Student: An acidic residue on a helix catches my eye here: an aspartate on profilin from Nonomuraea, with a glutamate within reach of the same binder side chain. The binder is a nanobody, and both chains are numbered straight through from their first residue.
Target sequence: MDVLQHCVDYDVIGSGKFSSAAVIGLDGELLAASEGYAPSPQERHAIVDGFEDLSRVEAAGLKLCGQKFFFISFTGRSLYLKRGPDGAIVVKIKRSIIVAQYVAPIQAPEAGPILESIADELISAGY
Starting nanobody: DVQLQASGGGSVQAGGSLRLSCVASQNISGINILGWYRQVPGSQRERVALIYKRAIEYAGSVEGRFTISRDNAKNSIYLQMNNLKPEDSAVYYCRAADRNDYWGQGTQVTVSS

Predicted starting complex, target first:
Amino acid sequence: MDVLQHCVDYDVIGSGKFSSAAVIGLDGELLAASEGYAPSPQERHAIVDGFEDLSRVEAAGLKLCGQKFFFISFTGRSLYLKRGPDGAIVVKIKRSIIVAQYVAPIQAPEAGPILESIADELISAGY
Amino acid sequence: DVQLQASGGGSVQAGGSLRLSCVASQNISGINILGWYRQVPGSQRERVALIYKRAIEYAGSVEGRFTISRDNAKNSIYLQMNNLKPEDSAVYYCRAADRNDYWGQGTQVTVSS
Repeated sequence: MDVLQHCVDYDVIGSGKFSSAAVIGLDGELLAASEGYAPSPQERHAIVDGFEDLSRVEAAGLKLCGQKFFFISFTGRSLYLKRGPDGAIVVKIKRSIIVAQYVAPIQAPEAGPILESIADELISAGY
Repeated sequence: DVQLQASGGGSVQAGGSLRLSCVASQNISGINILGWYRQVPGSQRERVALIYKRAIEYAGSVEGRFTISRDNAKNSIYLQMNNLKPEDSAVYYCRAADRNDYWGQGTQVTVSS
């Protein structure tokens, strides 16, 4: 049984607050993903690079499965992004990066704490 | 606070089996992270087996030989260790984690060739 795939399907998607989610490695490898969600290799590498050089994300946002999300804020480990009424949160933890998207009427104040708590659990479990 | 009591260690010849037990001081049914870890002197503690909610993972070196399980009715976590090898010799620690991180006191496993 795959802990990261369990996290995506049962913790993130199972919360009922996210429409899509993935976990990527710090080398850009896709480690887990919800049904039908697969950011491209270029998109995954842009995420990794964005944590090394935030200015690119601040200026250009991130593309996720072909759709551009604009930078809103960075908490030191978490990128908050928006695309019209919809949003994405990207959280870097010790050995991986969690990517999750939500759609209206869900907003960041509701979605954010859920994903941050999941990130804390993954860190505690050694990820 | 959850207190964990580990037991079941001992000496065994290579190829043998042992079953480790870890009894918690209170109900563990709501605890999402349960595990067994091991440490030899001079090394960092390494994860051997993990229960993460409904998922189970093993270190590659023990996969197929070790089985982690939980019995919520007995507030217990187990590690069944089969086909033991000398390199499995270590102090084994159980772990339970939720908001807080709880560790057992350890139980020595010694596997002779």
The aspartate is D11. What does the nanobody do with it?

Tutor: K53, in the binder's CDR2 loop, makes a salt bridge with both D11 and E121 of the target, and binder Y52 adds an H-bond to D11. Around them, Y52 packs against target V3, L122 and A125, and A55 sits against V3 and H6. Binder E57 H-bonds to Y127, in the target's C-terminal loop. From CDR1, N32 reaches E121 and I33 covers S124 and A125; from CDR3, R95 H-bonds to S124. Bear in mind that these structures, and the binding outcomes too, come from computation, not from experiment.

Student: Take I to V at position 33, in CDR1. The old I33 packs against target S124 and A125. Is this variant worse at binding than the parent?

Tutor: Yes, it is predicted to be worse, so the parent stays. The model gives no trustworthy placement for V33, so there are no new contacts to read. Valine is smaller than isoleucine, and a plausible reason is that it fills less of this greasy patch.

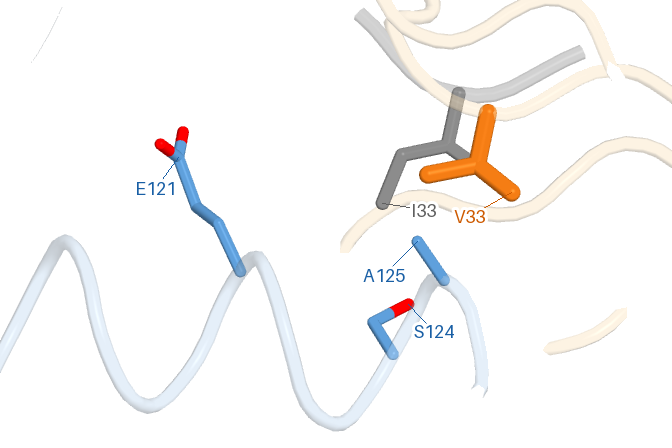
I to V at position 33, with target residues E121, S124 and A125 (old side chain gray, new one orange, target blue). Each close-up shows one of several predicted models, with close polar atoms joined by dashes; the text goes by what most predictions agree on, which may be fewer bonds.

Student: I'm planning to introduce R to S at position 54 and E to D at position 57, both in CDR2. R54 only grazes target H6 and Y10. E57 packs on V3, H-bonds to its backbone and to Y127, and lies near D2, another acid. What happens to binding?

Tutor: Predicted binding increases, and both substitutions join the parent. S54 now H-bonds to H6, while D57 keeps its packing on V3 and its H-bond to Y127. The shorter acid apparently preserves the useful polar link, but the gain can't be divided between the two.

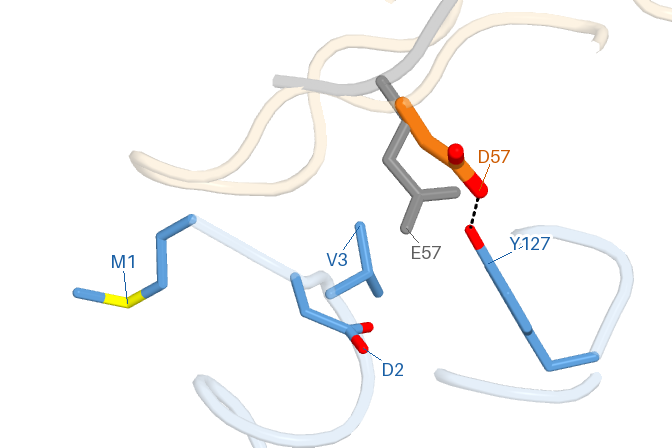
E to D at position 57, with target residues M1, D2, V3 and Y127.

Student: State whether this group is favourable or unfavourable: N to K at position 32, L to V at 50, Y to W at 52 and K to R at 53. In the parent, N32 is barely in touch with E121, L50 packs on Y127, Y52 packs on V3, E121 and A125, and K53 packs on H6 and D11 with salt bridges to D11 and E121.

Tutor: Favourable, by prediction, and all four are carried forward. K32 now forms salt bridges with D11 and E121. W52 covers V3, C7, D11, E121, L122 and A125, and H-bonds to D11. R53 keeps a salt bridge to D11 and lies against H6, while V50 makes only light contact with V3 and A125. Elsewhere, binder Y37 gains contact with A125 as I33 loses its own. More positive charge near two acids and a broader aromatic face are likely contributors, though the group hides each one's share.

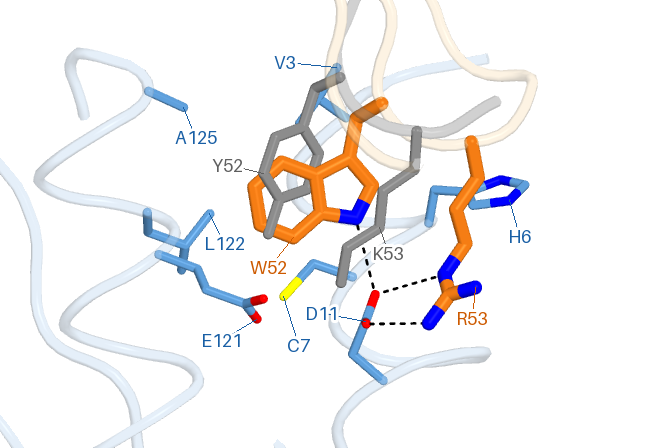
Y to W at position 52 and K to R at position 53, with target residues V3, H6, C7, D11, E121, L122 and A125.

Student: Next is R to G at position 99, in CDR3. R99 has no lasting contact with the target. Is the variant a stronger binder than the parent?

Tutor: Yes, it is predicted to be stronger, and G99 stays in. The glycine doesn't touch the target either, and D57 even loses its packing on Y127. The contacts don't explain the gain; any effect would have to be indirect.

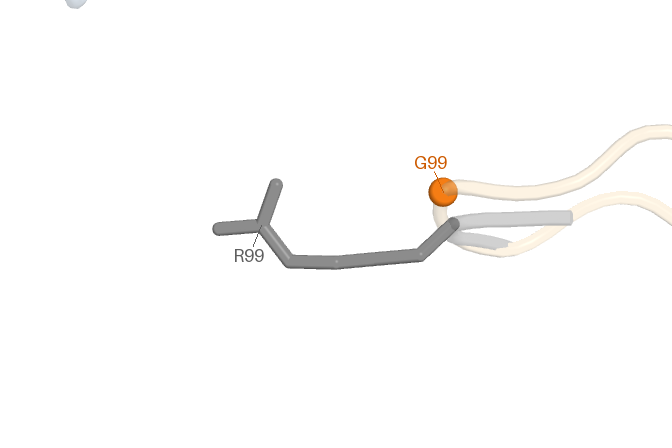
R to G at position 99, where no target residue is close enough to be drawn.

Student: Now a pair in CDR2: W to Y at position 52 and R to K at position 53. W52 spreads over V3, C7, D11, E121, L122 and A125 and H-bonds to D11; R53 packs on H6 and bridges to D11. Is this variant worse at binding than the parent?

Tutor: Yes, far worse in the predictions, so neither is kept. The model can't settle on a placement for Y52 or K53. Tyrosine offers less aromatic surface than tryptophan, which may matter, but the pair doesn't show which change does the harm.

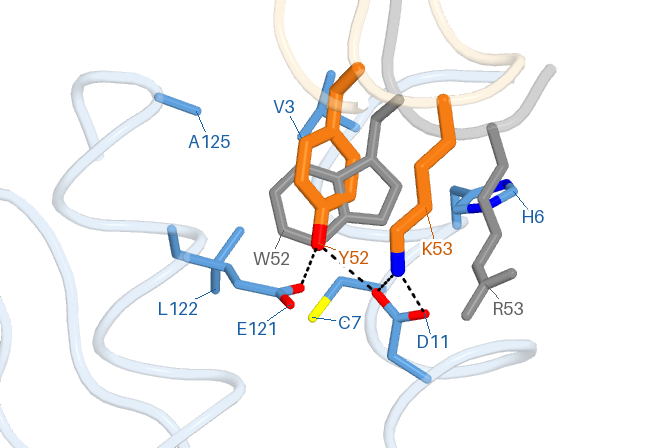
W to Y at position 52 and R to K at position 53, with target residues V3, H6, C7, D11, E121, L122 and A125.

Student: I'm planning to introduce A to M at position 55 and D to V at position 57. A55 packs on D2, V3 and H6. D57 packs on V3 and H-bonds to Y127 and to the backbone of M1 and V3, with D2's like charge close by. What happens to binding?

Tutor: Predicted binding decreases sharply, and the parent is unchanged. Neither new side chain has a reliable modelled position. Valine can't replace aspartate's H-bonds, and methionine is much bulkier than alanine; either could be to blame.

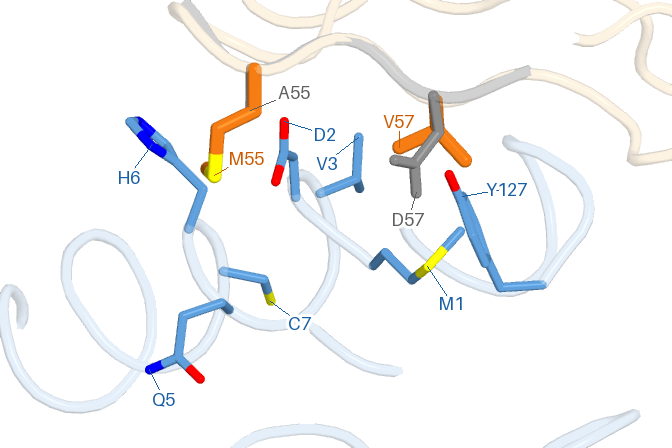
A to M at position 55 and D to V at position 57, laid onto the earlier design's pose, with target residues M1, D2, V3, Q5, H6, C7 and Y127.

Student: State whether R to K at position 53, by itself, is favourable or unfavourable. R53 lies against H6 and has its salt bridge to D11.

Tutor: Unfavourable, and by a large predicted margin, so R53 remains. K53 has no dependable pose. Lysine carries the same charge, so charge alone can't account for this; arginine's larger, flatter end group may suit the spot better.

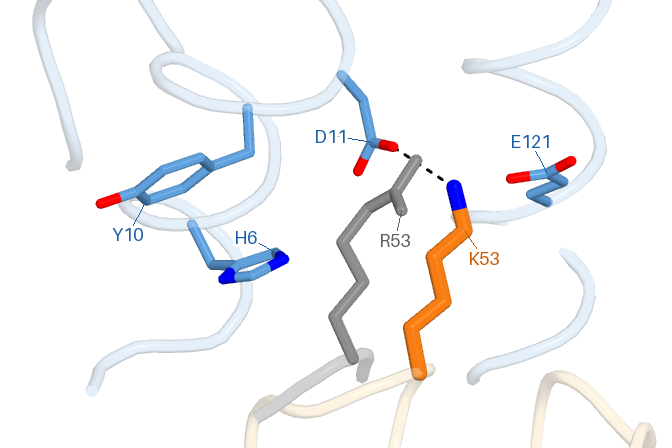
R to K at position 53, with target residues H6, Y10, D11 and E121.

Student: And W to Y at position 52 alone? W52 packs on V3, C7, D11, E121, L122 and A125 and H-bonds to D11. Is that variant a stronger binder than the parent?

Tutor: No, it is predicted to be far weaker, and W52 stays. Y52 isn't placed with any confidence. Tyrosine is aromatic and can H-bond, so the likely shortfall is the size of its ring surface.

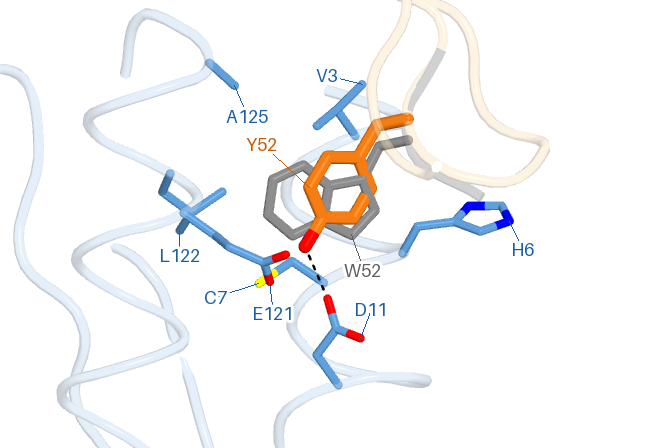
W to Y at position 52, with target residues V3, H6, C7, D11, E121, L122 and A125.

Student: Consider D to I at position 57. D57 H-bonds to Y127 and to the backbone of M1 and V3, and packs on V3 close to the acidic D2. Is the variant worse at binding than the parent?

Tutor: Yes, much worse by prediction, so D57 is retained. No firm pose emerges for I57. Isoleucine could still make greasy contact with V3, but it can't H-bond through its side chain, which is probably the greater loss.

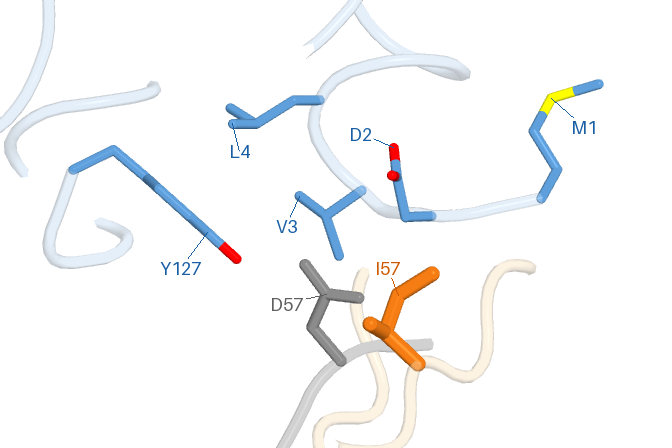
D to I at position 57, with target residues M1, D2, V3, L4 and Y127.

Student: I'm planning to introduce D to S at position 101, in CDR3. D101 makes no stable contact with the target. What happens to binding?

Tutor: Predicted binding increases, and S101 enters the parent. The serine doesn't contact the target either, but binder R47 gains an H-bond to the backbone of G126. Removing a negative charge may have freed R47 to do so, though the model doesn't establish that link.

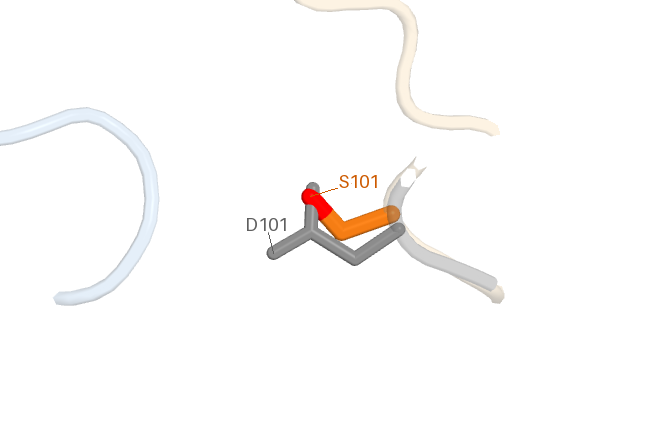
D to S at position 101, where no target residue is close enough to be drawn.

Student: State whether S to T at position 54 with I to D at position 56 is favourable or unfavourable. S54 H-bonds to H6, and I56 just brushes M1 and V3.

Tutor: Neither; the pair looks neutral in the predictions, and the parent stays as it is. T54 keeps the H-bond to H6, and D56 lightly touches M1, D2 and V3. Threonine retains serine's hydroxyl, and position 56 has little contact to lose.

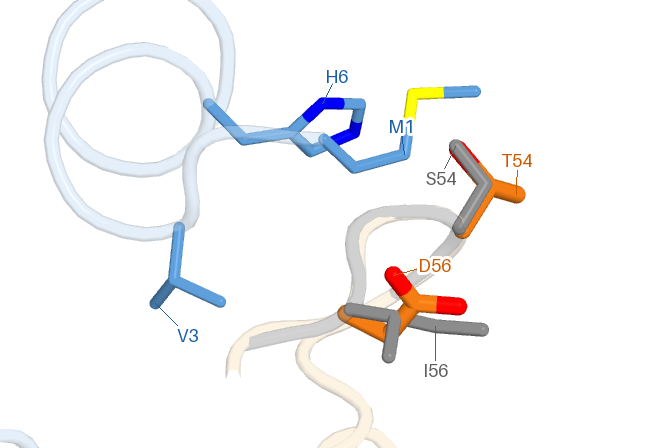
S to T at position 54 and I to D at position 56, with target residues M1, V3 and H6.

Student: Here are four together: R to L at position 53, S to G at 54, Y to E at 58 and R to S at 95. R53 packs on H6 and bridges to D11, S54 H-bonds to H6, Y58 has no settled contact, and binder R95 packs on and H-bonds to S124. Is this variant a stronger binder than the parent?

Tutor: No, it is predicted to be far weaker, and none is adopted. The model offers no reliable pose for any of the four. Leucine can't make R53's salt bridge, a probable part of the damage, but the blame can't be apportioned.

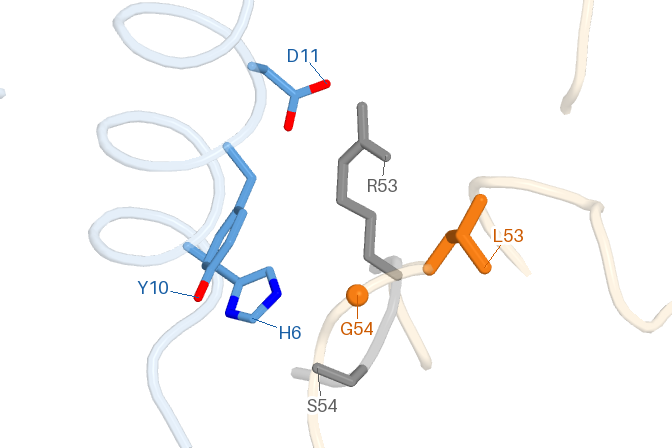
R to L at position 53 and S to G at position 54, laid onto the earlier design's pose, with target residues H6, Y10 and D11.

Student: Another four: V to T at position 50, R to F at 53, D to L at 57 and R to D at 95. V50 is in slight contact with V3, A125 and Y127; R53 packs on H6 and bridges to D11; D57 packs on V3 and Y127 and H-bonds to Y127; R95 packs on and H-bonds to S124. Is this variant worse at binding than the parent?

Tutor: Yes, far worse as predicted, and the parent holds. Again the new side chains can't be placed securely. Phenylalanine and leucine both discard charge where the parent uses it, a likely cause, though nothing here separates the four.

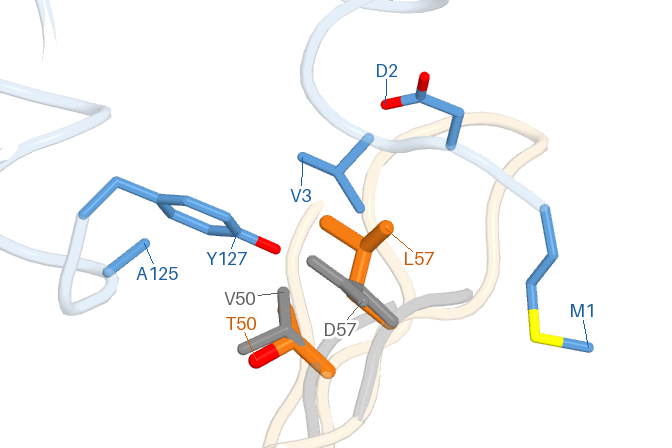
V to T at position 50 and D to L at position 57, laid onto the earlier design's pose, with target residues M1, D2, V3, A125 and Y127.

Student: I'm planning to introduce S to A at position 54, which takes away the side chain that H-bonds to H6. What happens to binding?

Tutor: Predicted binding stays put, and S54 remains in the parent. A54 only skims H6. The H-bond is gone without visible cost, so it probably contributes little.

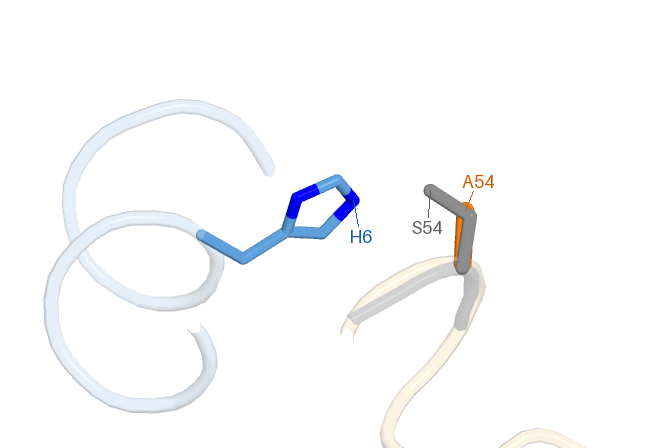
S to A at position 54, with target residue H6.

Student: State whether W to H at position 52 is favourable or unfavourable. W52 covers V3, C7, D11, E121, L122 and A125 and H-bonds to D11.

Tutor: Unfavourable, with a large predicted loss, so W52 stays. H52 has no convincing pose. Histidine is aromatic but smaller and more polar, so it probably covers this mixed surface less well.

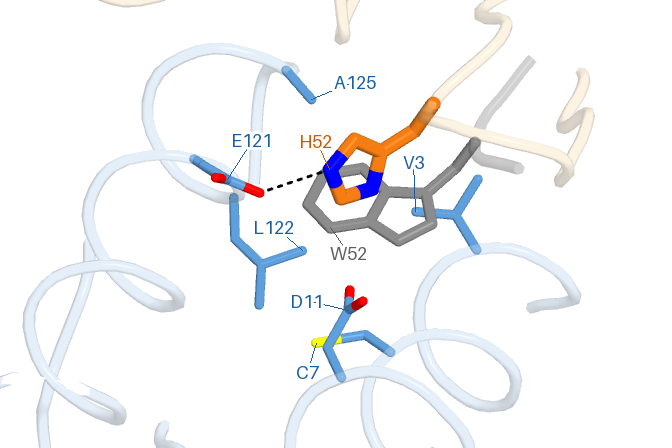
W to H at position 52, with target residues V3, C7, D11, E121, L122 and A125.

Student: Next, V to I at position 50 with R to Y at position 53. V50 lightly meets V3, A125 and Y127; R53 packs on H6 and bridges to D11. Is the variant a stronger binder than the parent?

Tutor: No, it is predicted to be weaker, and the parent stands. I50 keeps the same light contacts. Y53 still packs on H6 but loses the salt bridge to D11, since tyrosine lacks arginine's positive charge. That makes position 53 the likelier culprit, though the pair leaves it unproven.

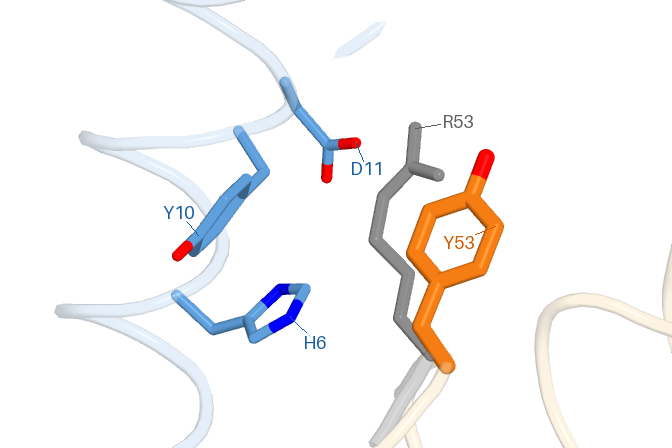
R to Y at position 53, with target residues H6, Y10 and D11.

Student: Then K to R at position 32, W to F at 52, S to D at 54 and Y to G at 58. K32 bridges to D11 and E121, W52 has its broad packing and an H-bond to D11, S54 H-bonds to H6, and Y58 has no steady contact. Is this variant worse at binding than the parent?

Tutor: Yes, far worse in the predictions, and nothing is carried over. Here the contacts can be read. F52 packs only on V3 and E121, R32 bridges only to E121, D54 loses H6, and G58 just reaches D2. I33 regains S124 and A125, evidently without making up the difference. Phenylalanine's smaller, nonpolar ring may explain much of the lost coverage, but four changes are mixed.

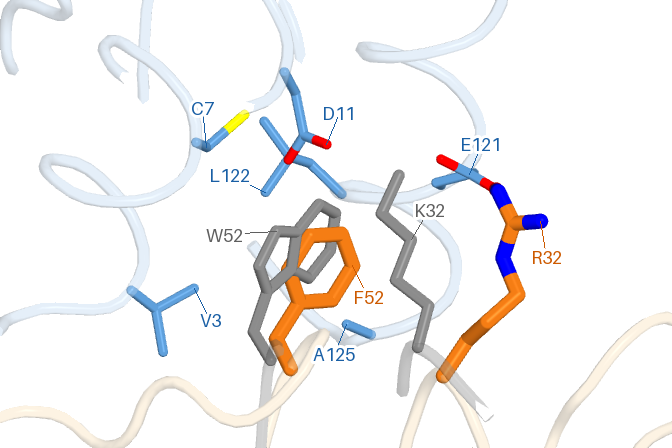
K to R at position 32 and W to F at position 52, with target residues V3, C7, D11, E121, L122 and A125.

Student: I'm planning to introduce R to K at position 53, I to Q at 56, D to F at 57 and R to I at 95. R53 packs on H6 and bridges to D11, I56 grazes M1 and V3, D57 packs on V3 and Y127 and H-bonds to Y127, and R95 packs on and H-bonds to S124. What happens to binding?

Tutor: Predicted binding decreases greatly, and the parent is untouched. None of the four has a trustworthy pose. R to K at position 53 was already strongly unfavourable alone, so it may suffice; the others' shares stay unknown.

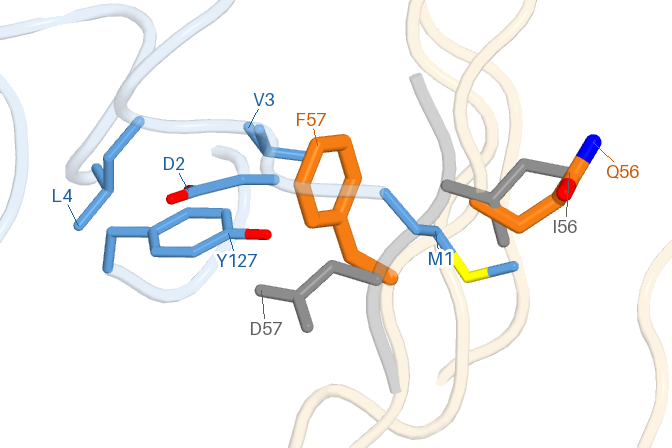
I to Q at position 56 and D to F at position 57, laid onto the earlier design's pose, with target residues M1, D2, V3, L4 and Y127.

Student: Which design stands as the best overall?

Tutor: The one completed by D to S at position 101, predicted to bind far better than the start. It carries K32, V50, W52, R53, S54, D57, G99 and S101.
Best nanobody: DVQLQASGGGSVQAGGSLRLSCVASQNISGIKILGWYRQVPGSQRERVAVIWRSAIDYAGSVEGRFTISRDNAKNSIYLQMNNLKPEDSAVYYCRAADGNSYWGQGTQVTVSS

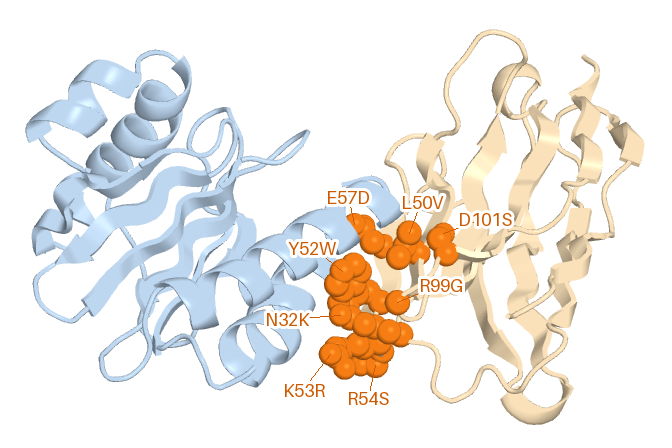
The whole final complex, with the target pale blue, the nanobody pale orange, and the side chains that differ from the start shown as orange spheres.

Student: So what does this target want from a binder?

Tutor: The predictions favor a large aromatic at position 52, specifically tryptophan, over V3, C7, L122 and A125 and beside D11 and E121. Tyrosine and histidine fail there alone, and phenylalanine fails within a group. Position 53 wants arginine, against H6 and D11: lysine alone is far worse, and tyrosine, leucine and phenylalanine appear only in losing groups. Position 57 wants a short acid to H-bond with Y127. Isoleucine fails alone, and valine, leucine and phenylalanine fail in company.

A positive charge at position 32 suits D11 and E121, but lysine's own share is unmeasured, and so is arginine's there. Isoleucine is preferred to valine at position 33, as judged in the starting design. Keeping A55 and R95 is prudent, since their replacements were only seen in losing groups. Position 54 is forgiving: serine and alanine look equivalent.

Avoid trimming the aromatic at 52, or trading the charges at 53 and 57 for greasy side chains. Look beyond the contacts too: removing the charged side chains at 99 and 101 is predicted to help, although neither touches the target.